# Successive side-chain swaps in a minibinder against ComK

The target was the Bacillota protein Control of competence regulator ComK (YlbF/YmcA-like), or possibly one domain of it.

Target sequence: MGLFSKKKKEKIDFDAVFKEQYKSINQLMMQANDELDFVIKESLLKVVVEKYDELLMLIDQGAQFDKAHFQSLKESAVHQLESVHQINQDC

Starting binder sequence: MKKKLSKKIKKQIMKILFMMENIAEYIKNAEKDNFEGLIDEETIKQIISSFKSLIKLLRYLERLLRKQ

Nothing was measured in the laboratory: all structures and outcomes are computed predictions.

## 1. K11R + K15E

K11R + K15E was predicted to weaken binding relative to the starting design. In the binder's first helix, K11 had rested against target C91, and K15 against target F38 and I87. The variant could not be docked with confidence, which left the cause unclear, and the starting design remained the running best.

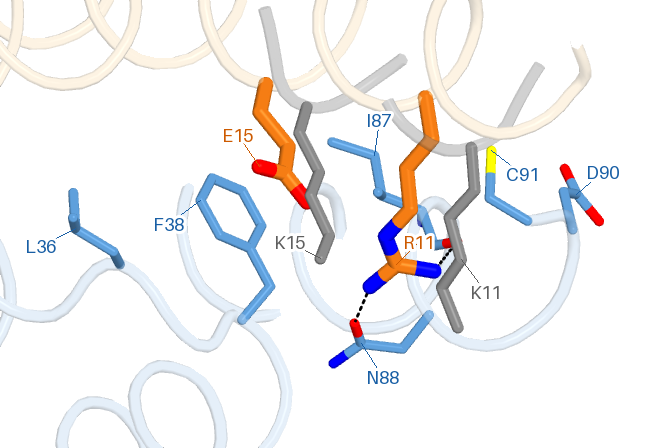
Binder swaps K11R + K15E near target F38, I87 and C91, with old side chains in gray, new ones in orange and target residues in blue. Throughout, dashed lines are the polar contacts of just the one model drawn; the text goes by what most predictions agree on, which may be fewer bonds.

## 2. Y26F + S50A

Y26F + S50A left predicted affinity essentially unchanged, and neither swap was kept. Each removed a hydroxyl group from the binder. Y26, in the first helix, had no stable partner, and F26 only grazed target N33, as did both serine and alanine at position 50 in the second helix.

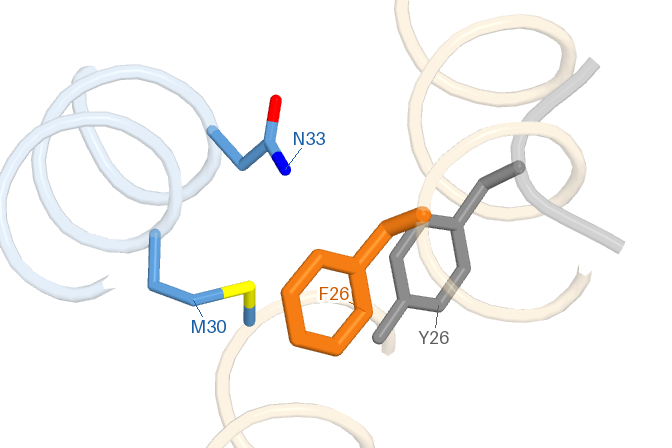
Binder swap Y26F with target M30 and N33.

## 3. F18L + Y26F

F18L + Y26F was predicted to boost binding greatly and became the running best. Binder F18 had spread across target F38, K41, Q80, S83, V84 and I87, whereas the smaller leucine touched only the last three. Binder F26 now lay against target N26, M29 and M30, where the methionines offered its ring a nonpolar surface. Since Y26F had achieved little alongside S50A, leucine may have let the helix settle so that the ring could reach this patch.

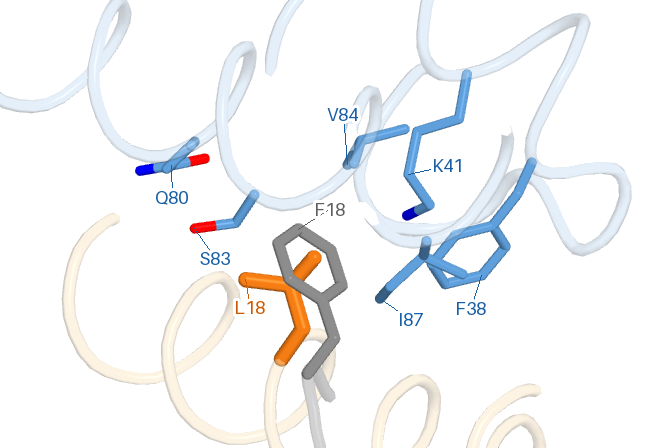
Binder swap F18L with target F38, S83, V84 and I87.

## 4. E25H + F26M

With E25H + F26M, predicted affinity decreased sharply, and the pair was discarded. Binder E25 had only brushed target S76 and Q80, while F26 had covered target N26, M29 and M30. Losing the rigid ring was a plausible cause, but no reliable pose emerged to support that reading.

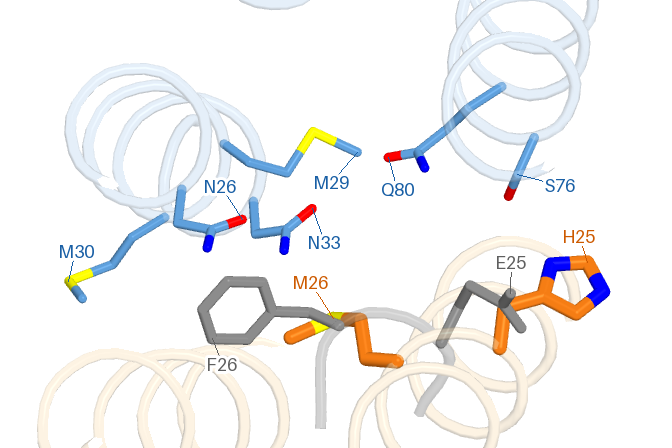
Binder swaps E25H + F26M with target N26, M29, M30, S76 and Q80.

## 5. K15T + N29Y

K15T + N29Y was predicted to diminish binding severely and was not kept. In the binder's first helix, Y29 added target H69 to the L73 contact made by asparagine, but T15 held only target F38 and lost I87. The binder shifted, and its L18 left target S83, V84 and I87, which probably outweighed the new contact.

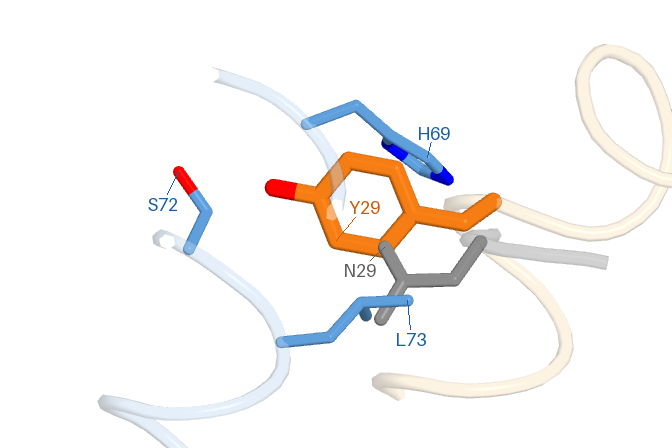
Binder swap N29Y with target H69 and L73, the old binder superimposed on the new pose.

## 6. N29F + K32E

Predicted affinity was lower for N29F + K32E, so the running best stood. Binder F29 retained target L73 and also reached S76. Further along the helix, however, binder K32 had leaned on target H69, and the shorter, acidic glutamate found no lasting partner. Binder S53 also lost target L36.

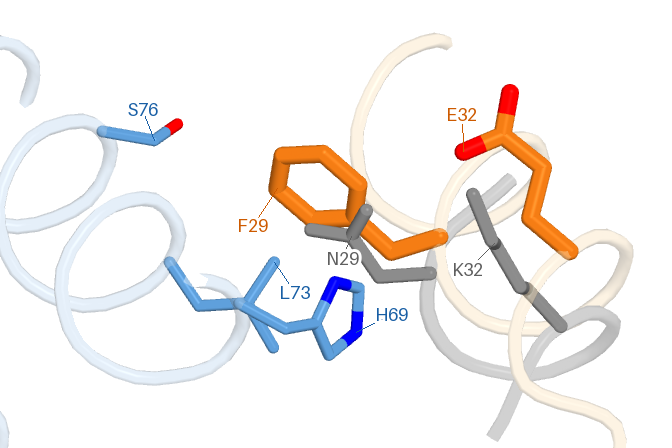
Binder swaps N29F + K32E with target H69, L73 and S76.

## 7. K15V + L18S

K15V + L18S was predicted to weaken binding greatly and was set aside. Binder V15 kept target F38 but not I87, and the small, polar S18 made none of leucine's contacts with target S83, V84 and I87. The pose moved, pulling binder F26 off target M29 and M30. Both swaps shortened side chains facing a largely hydrophobic surface, probably leaving it underfilled.

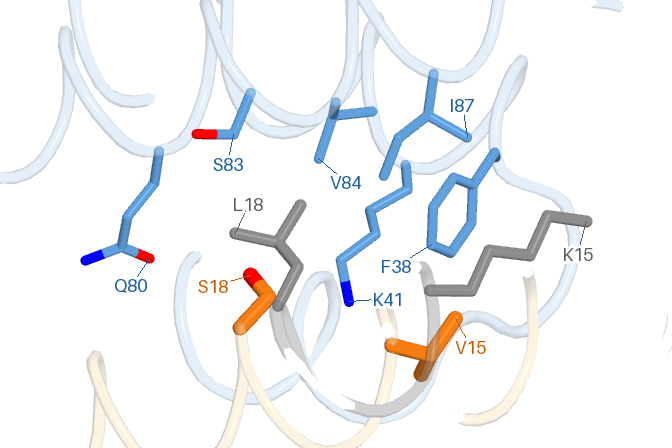
Binder swaps K15V + L18S with target F38, S83, V84 and I87.

## 8. F26Y + N29S

F26Y + N29S decreased predicted affinity and was not carried forward. The restored binder tyrosine made no persistent contact where phenylalanine had met target N26, M29 and M30, perhaps because its hydroxyl was costly to bury there. Binder S29, shorter than asparagine, merely skimmed target L73 and Y22.

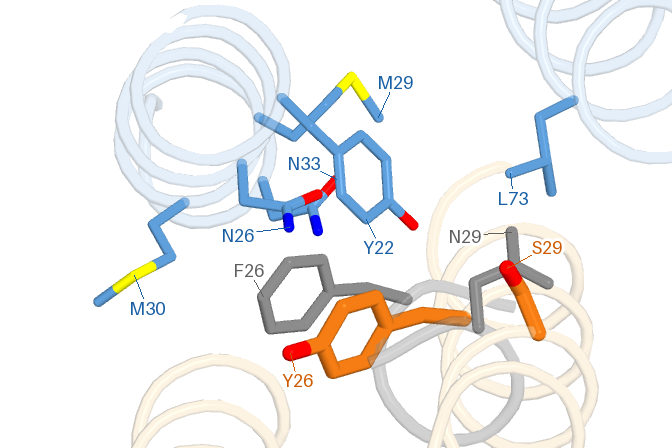
Binder swaps F26Y + N29S with target N26, M29, M30 and L73.

## 9. M14R + K32H

M14R + K32H was predicted to strengthen binding and became the running best. Like the methionine it replaced in the first helix, binder R14 lay against target I87, but its charged tip also formed a salt bridge with target D90. Binder H32 preserved lysine's contact with target H69. The salt bridge was the likelier source of the gain, although neither swap was tried alone.

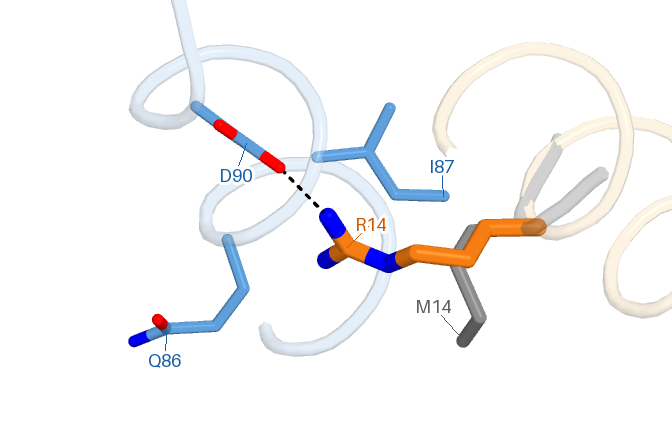
Binder swap M14R with target I87 and D90.

## 10. K11F + A30L

Predicted affinity increased with K11F + A30L, and both swaps were carried forward. Binder K11 had touched target I87 and hydrogen-bonded to the backbone of D90; phenylalanine gave up that bond and covered I87 and C91, a nonpolar pair suited to a ring. Binder L30 only grazed target N26, where alanine had no partner. Binder M19 also gained target L36 and F38, so better hydrophobic packing may have spread along the helix.

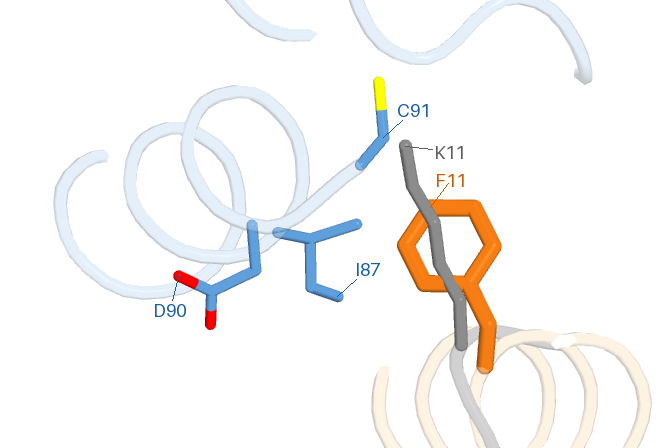
Binder swap K11F with target I87, D90 and C91.

## 11. K7R + S53L

K7R + S53L was predicted to diminish binding substantially, and the running best was retained. Neither residue at binder position 7 engaged the target. In the second helix, binder S53 had hydrogen-bonded to the side chain and backbone of target D34 and touched L36, whereas leucine simply rested on D34. Binder L18 also lost target I87, and binder M19 lost target L36 and F38, suggesting a wider loosening.

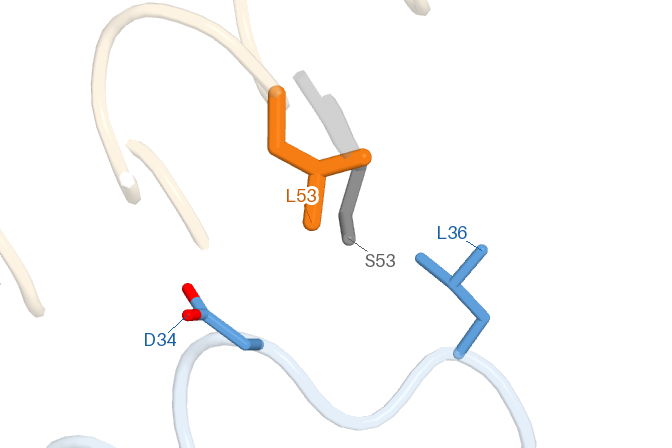
Binder swap S53L with target D34 and L36.

## 12. I23V + E25V

Predicted affinity was much lower for I23V + E25V, which was dropped. In the binder's first helix, V23 scarcely reached target N33, against which isoleucine had packed. Binder V25 could not reproduce glutamate's hydrogen bond to target S76, and M19 again left target L36 and F38. Any of these losses could have contributed.

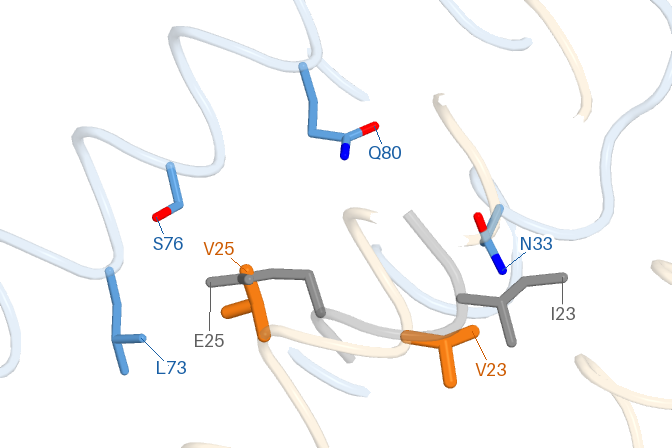
Binder swaps I23V + E25V with target N33, L73 and S76.

## 13. E31V + S53L

E31V + S53L made no appreciable difference to predicted affinity and was not adopted. Binder position 31 stayed clear of the target. Binder L53 again gave up serine's hydrogen bonds, this time lying against both target N33 and D34. Those bonds therefore seemed dispensable, and their loss alone was unlikely to explain variant 11.

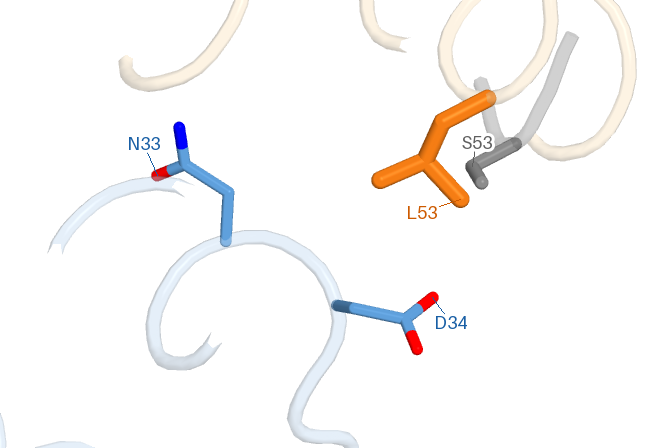
Binder swap S53L with target N33 and D34, the old binder superimposed on the new pose.

## 14. K15L + F35L

K15L + F35L was predicted to weaken binding markedly and was rejected. Binder L15 added target L36 to lysine's contact with F38, but binder L18 slipped off target V84 and I87. At the end of the first helix, binder F35 had nestled among target F18, Y22 and F65, and leucine held none of them. Leaving this aromatic cluster probably contributed to the decline.

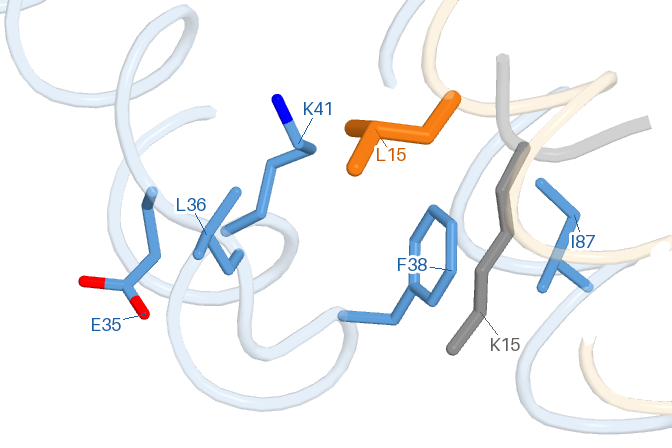
Binder swap K15L with target L36, F38 and I87.

## 15. F11K + S53L

With F11K + S53L, predicted affinity decreased steeply, leaving the running best in place. Binder K11 kept target I87 but lost C91, while binder L53 touched target D34 and L36 without hydrogen bonds. Binder L18 and M19 also shed hydrophobic contacts. Because S53L had been tolerated in variant 13, suspicion fell on removal of the ring, though S53L had also accompanied the decline in variant 11.

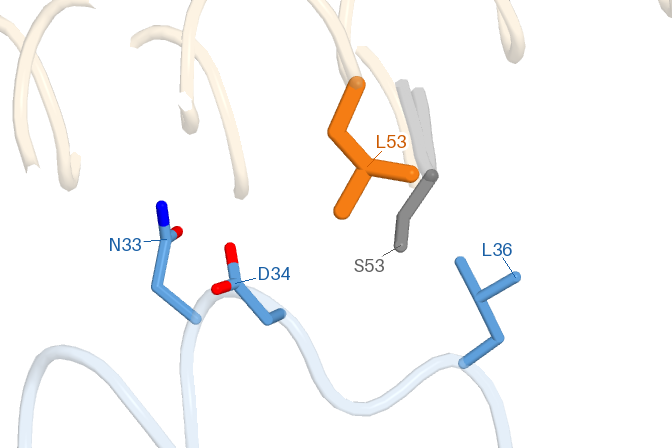
Binder swap S53L with target N33, D34 and L36.

## 16. N22H + F26L

N22H + F26L was predicted to diminish binding greatly and was not kept. Midway along the first helix, binder H22 retained asparagine's contact with target Q80 and added a hydrogen bond to it. Binder L26, however, lost target N26, M29 and M30, and the pose changed. Hydrophobicity alone apparently could not replace the broad face of phenylalanine.

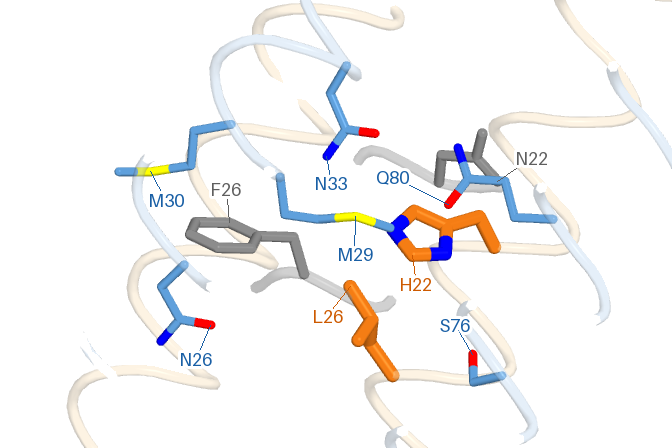
Binder swaps N22H + F26L with target N26, M29, M30 and Q80.

## 17. F26E + H32Q

Predicted affinity was far lower with F26E + H32Q, and both swaps were discarded. Binder E26 abandoned the methionine-rich patch, a poor setting for a charge, and hydrogen-bonded to target N33. Binder Q32 still touched target H69 but lacked histidine's hydrogen bond. The altered pose also brought binder E36 near target D66, a potentially repulsive pairing.

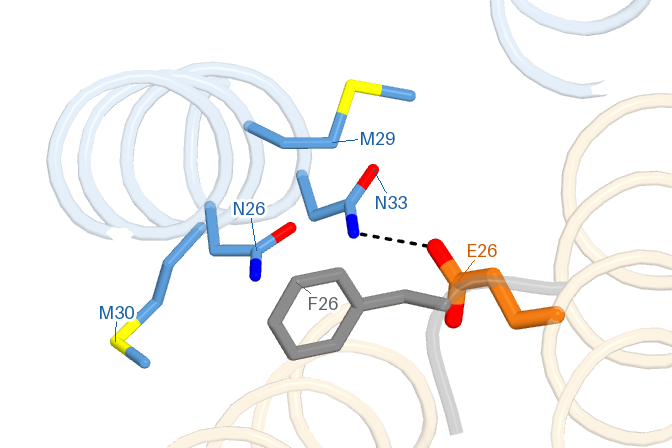
Binder swap F26E with target N26, M29, M30 and N33.

## 18. I23V + E31V + I39G + S53L

I23V + E31V + I39G + S53L was predicted to boost binding and became the running best. Binder V23 kept target N33, and binder L53 traded serine's hydrogen bonds for packing against target N33 and D34. Binder positions 31 and 39 had no steady partners before or after, yet nearby L38 gained target F65, and binder E42 engaged target K23 and Q27. Only I23V and I39G separated this design from the neutral variant 13. Glycine may have let the loop between the helices rearrange, but its effect was not isolated.

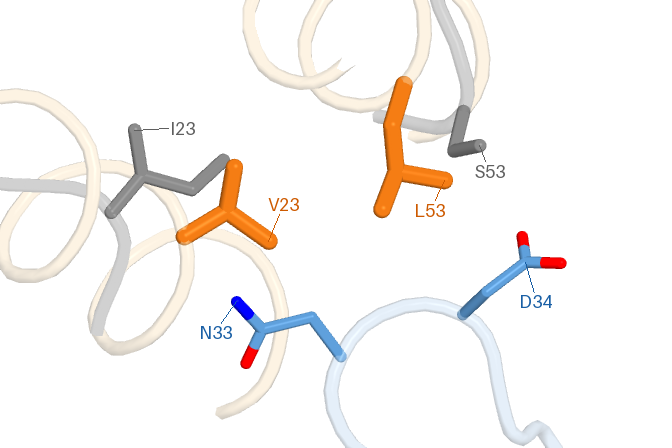
Binder swaps I23V + S53L with target N33 and D34, the old binder superimposed on the new pose.

## 19. N22T + F26W + H32Y + S49M

N22T + F26W + H32Y + S49M was predicted to weaken binding considerably and was rejected. Binder T22 still met target Q80, W26 still covered target N26, M29 and M30, and M49 grazed target M30 as serine had. Binder Y32 lost histidine's faint contact with target H69. These local changes explained little, although binder E42 also let go of target K23 and Q27.

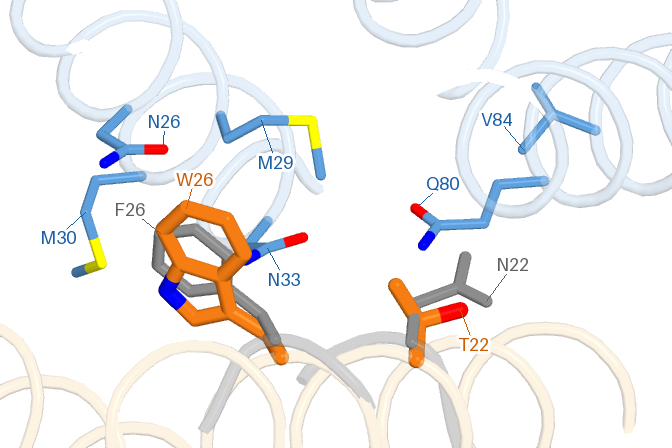
Binder swaps N22T + F26W with target N26, M29, M30 and Q80.

## The final design and the target's preferences

Variant 18 was the best design overall, with a confidently modelled interface and much higher predicted affinity than the starting design.

Final binder sequence: MKKKLSKKIKFQIRKILLMMENVAEFIKNLVHDNFEGLGDEETIKQIISSFKLLIKLLRYLERLLRKQ

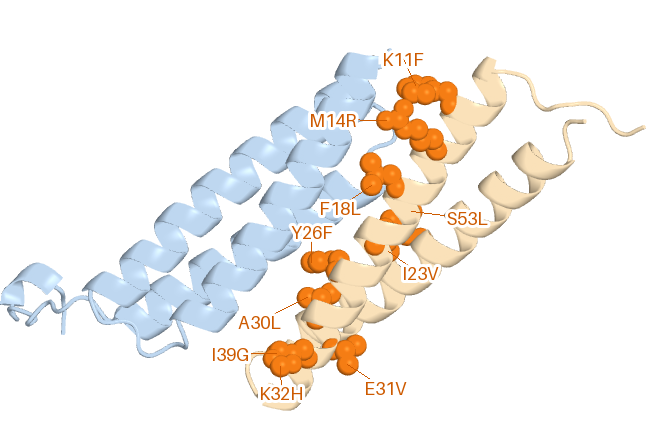
The final complex, with the target in pale blue, the binder in pale orange and side chains that differ from the start as orange spheres.

The predictions favored hydrophobic packing along the binder's first helix: phenylalanine at 11 against target I87 and C91, leucine at 18 against target S83, V84 and I87, and methionine at 19 against target L36, F38 and K41. Lysine at binder position 15 spanned target F38 and I87, probably using its long aliphatic stem. Phenylalanine at binder position 26 suited target N26, M29 and M30 once L18 was present.

Polar contacts completed the favored interface. Binder R14 paired with target D90, and binder E25 and D33 hydrogen-bonded to target S76 and Y22, respectively. Around the loop, binder D40 and E42 formed salt bridges with target K23, while binder L38 lay against target F65 and F70.

The predictions argued against shortening binder K15, making position 18 small and polar, replacing F26 or F35, or accepting a new contact at the expense of the hydrophobic ones. Because swaps were always made in combination, these preferences remained inferences, best supported at positions 15 and 26, where every move away from lysine or phenylalanine, respectively, accompanied lower predicted affinity.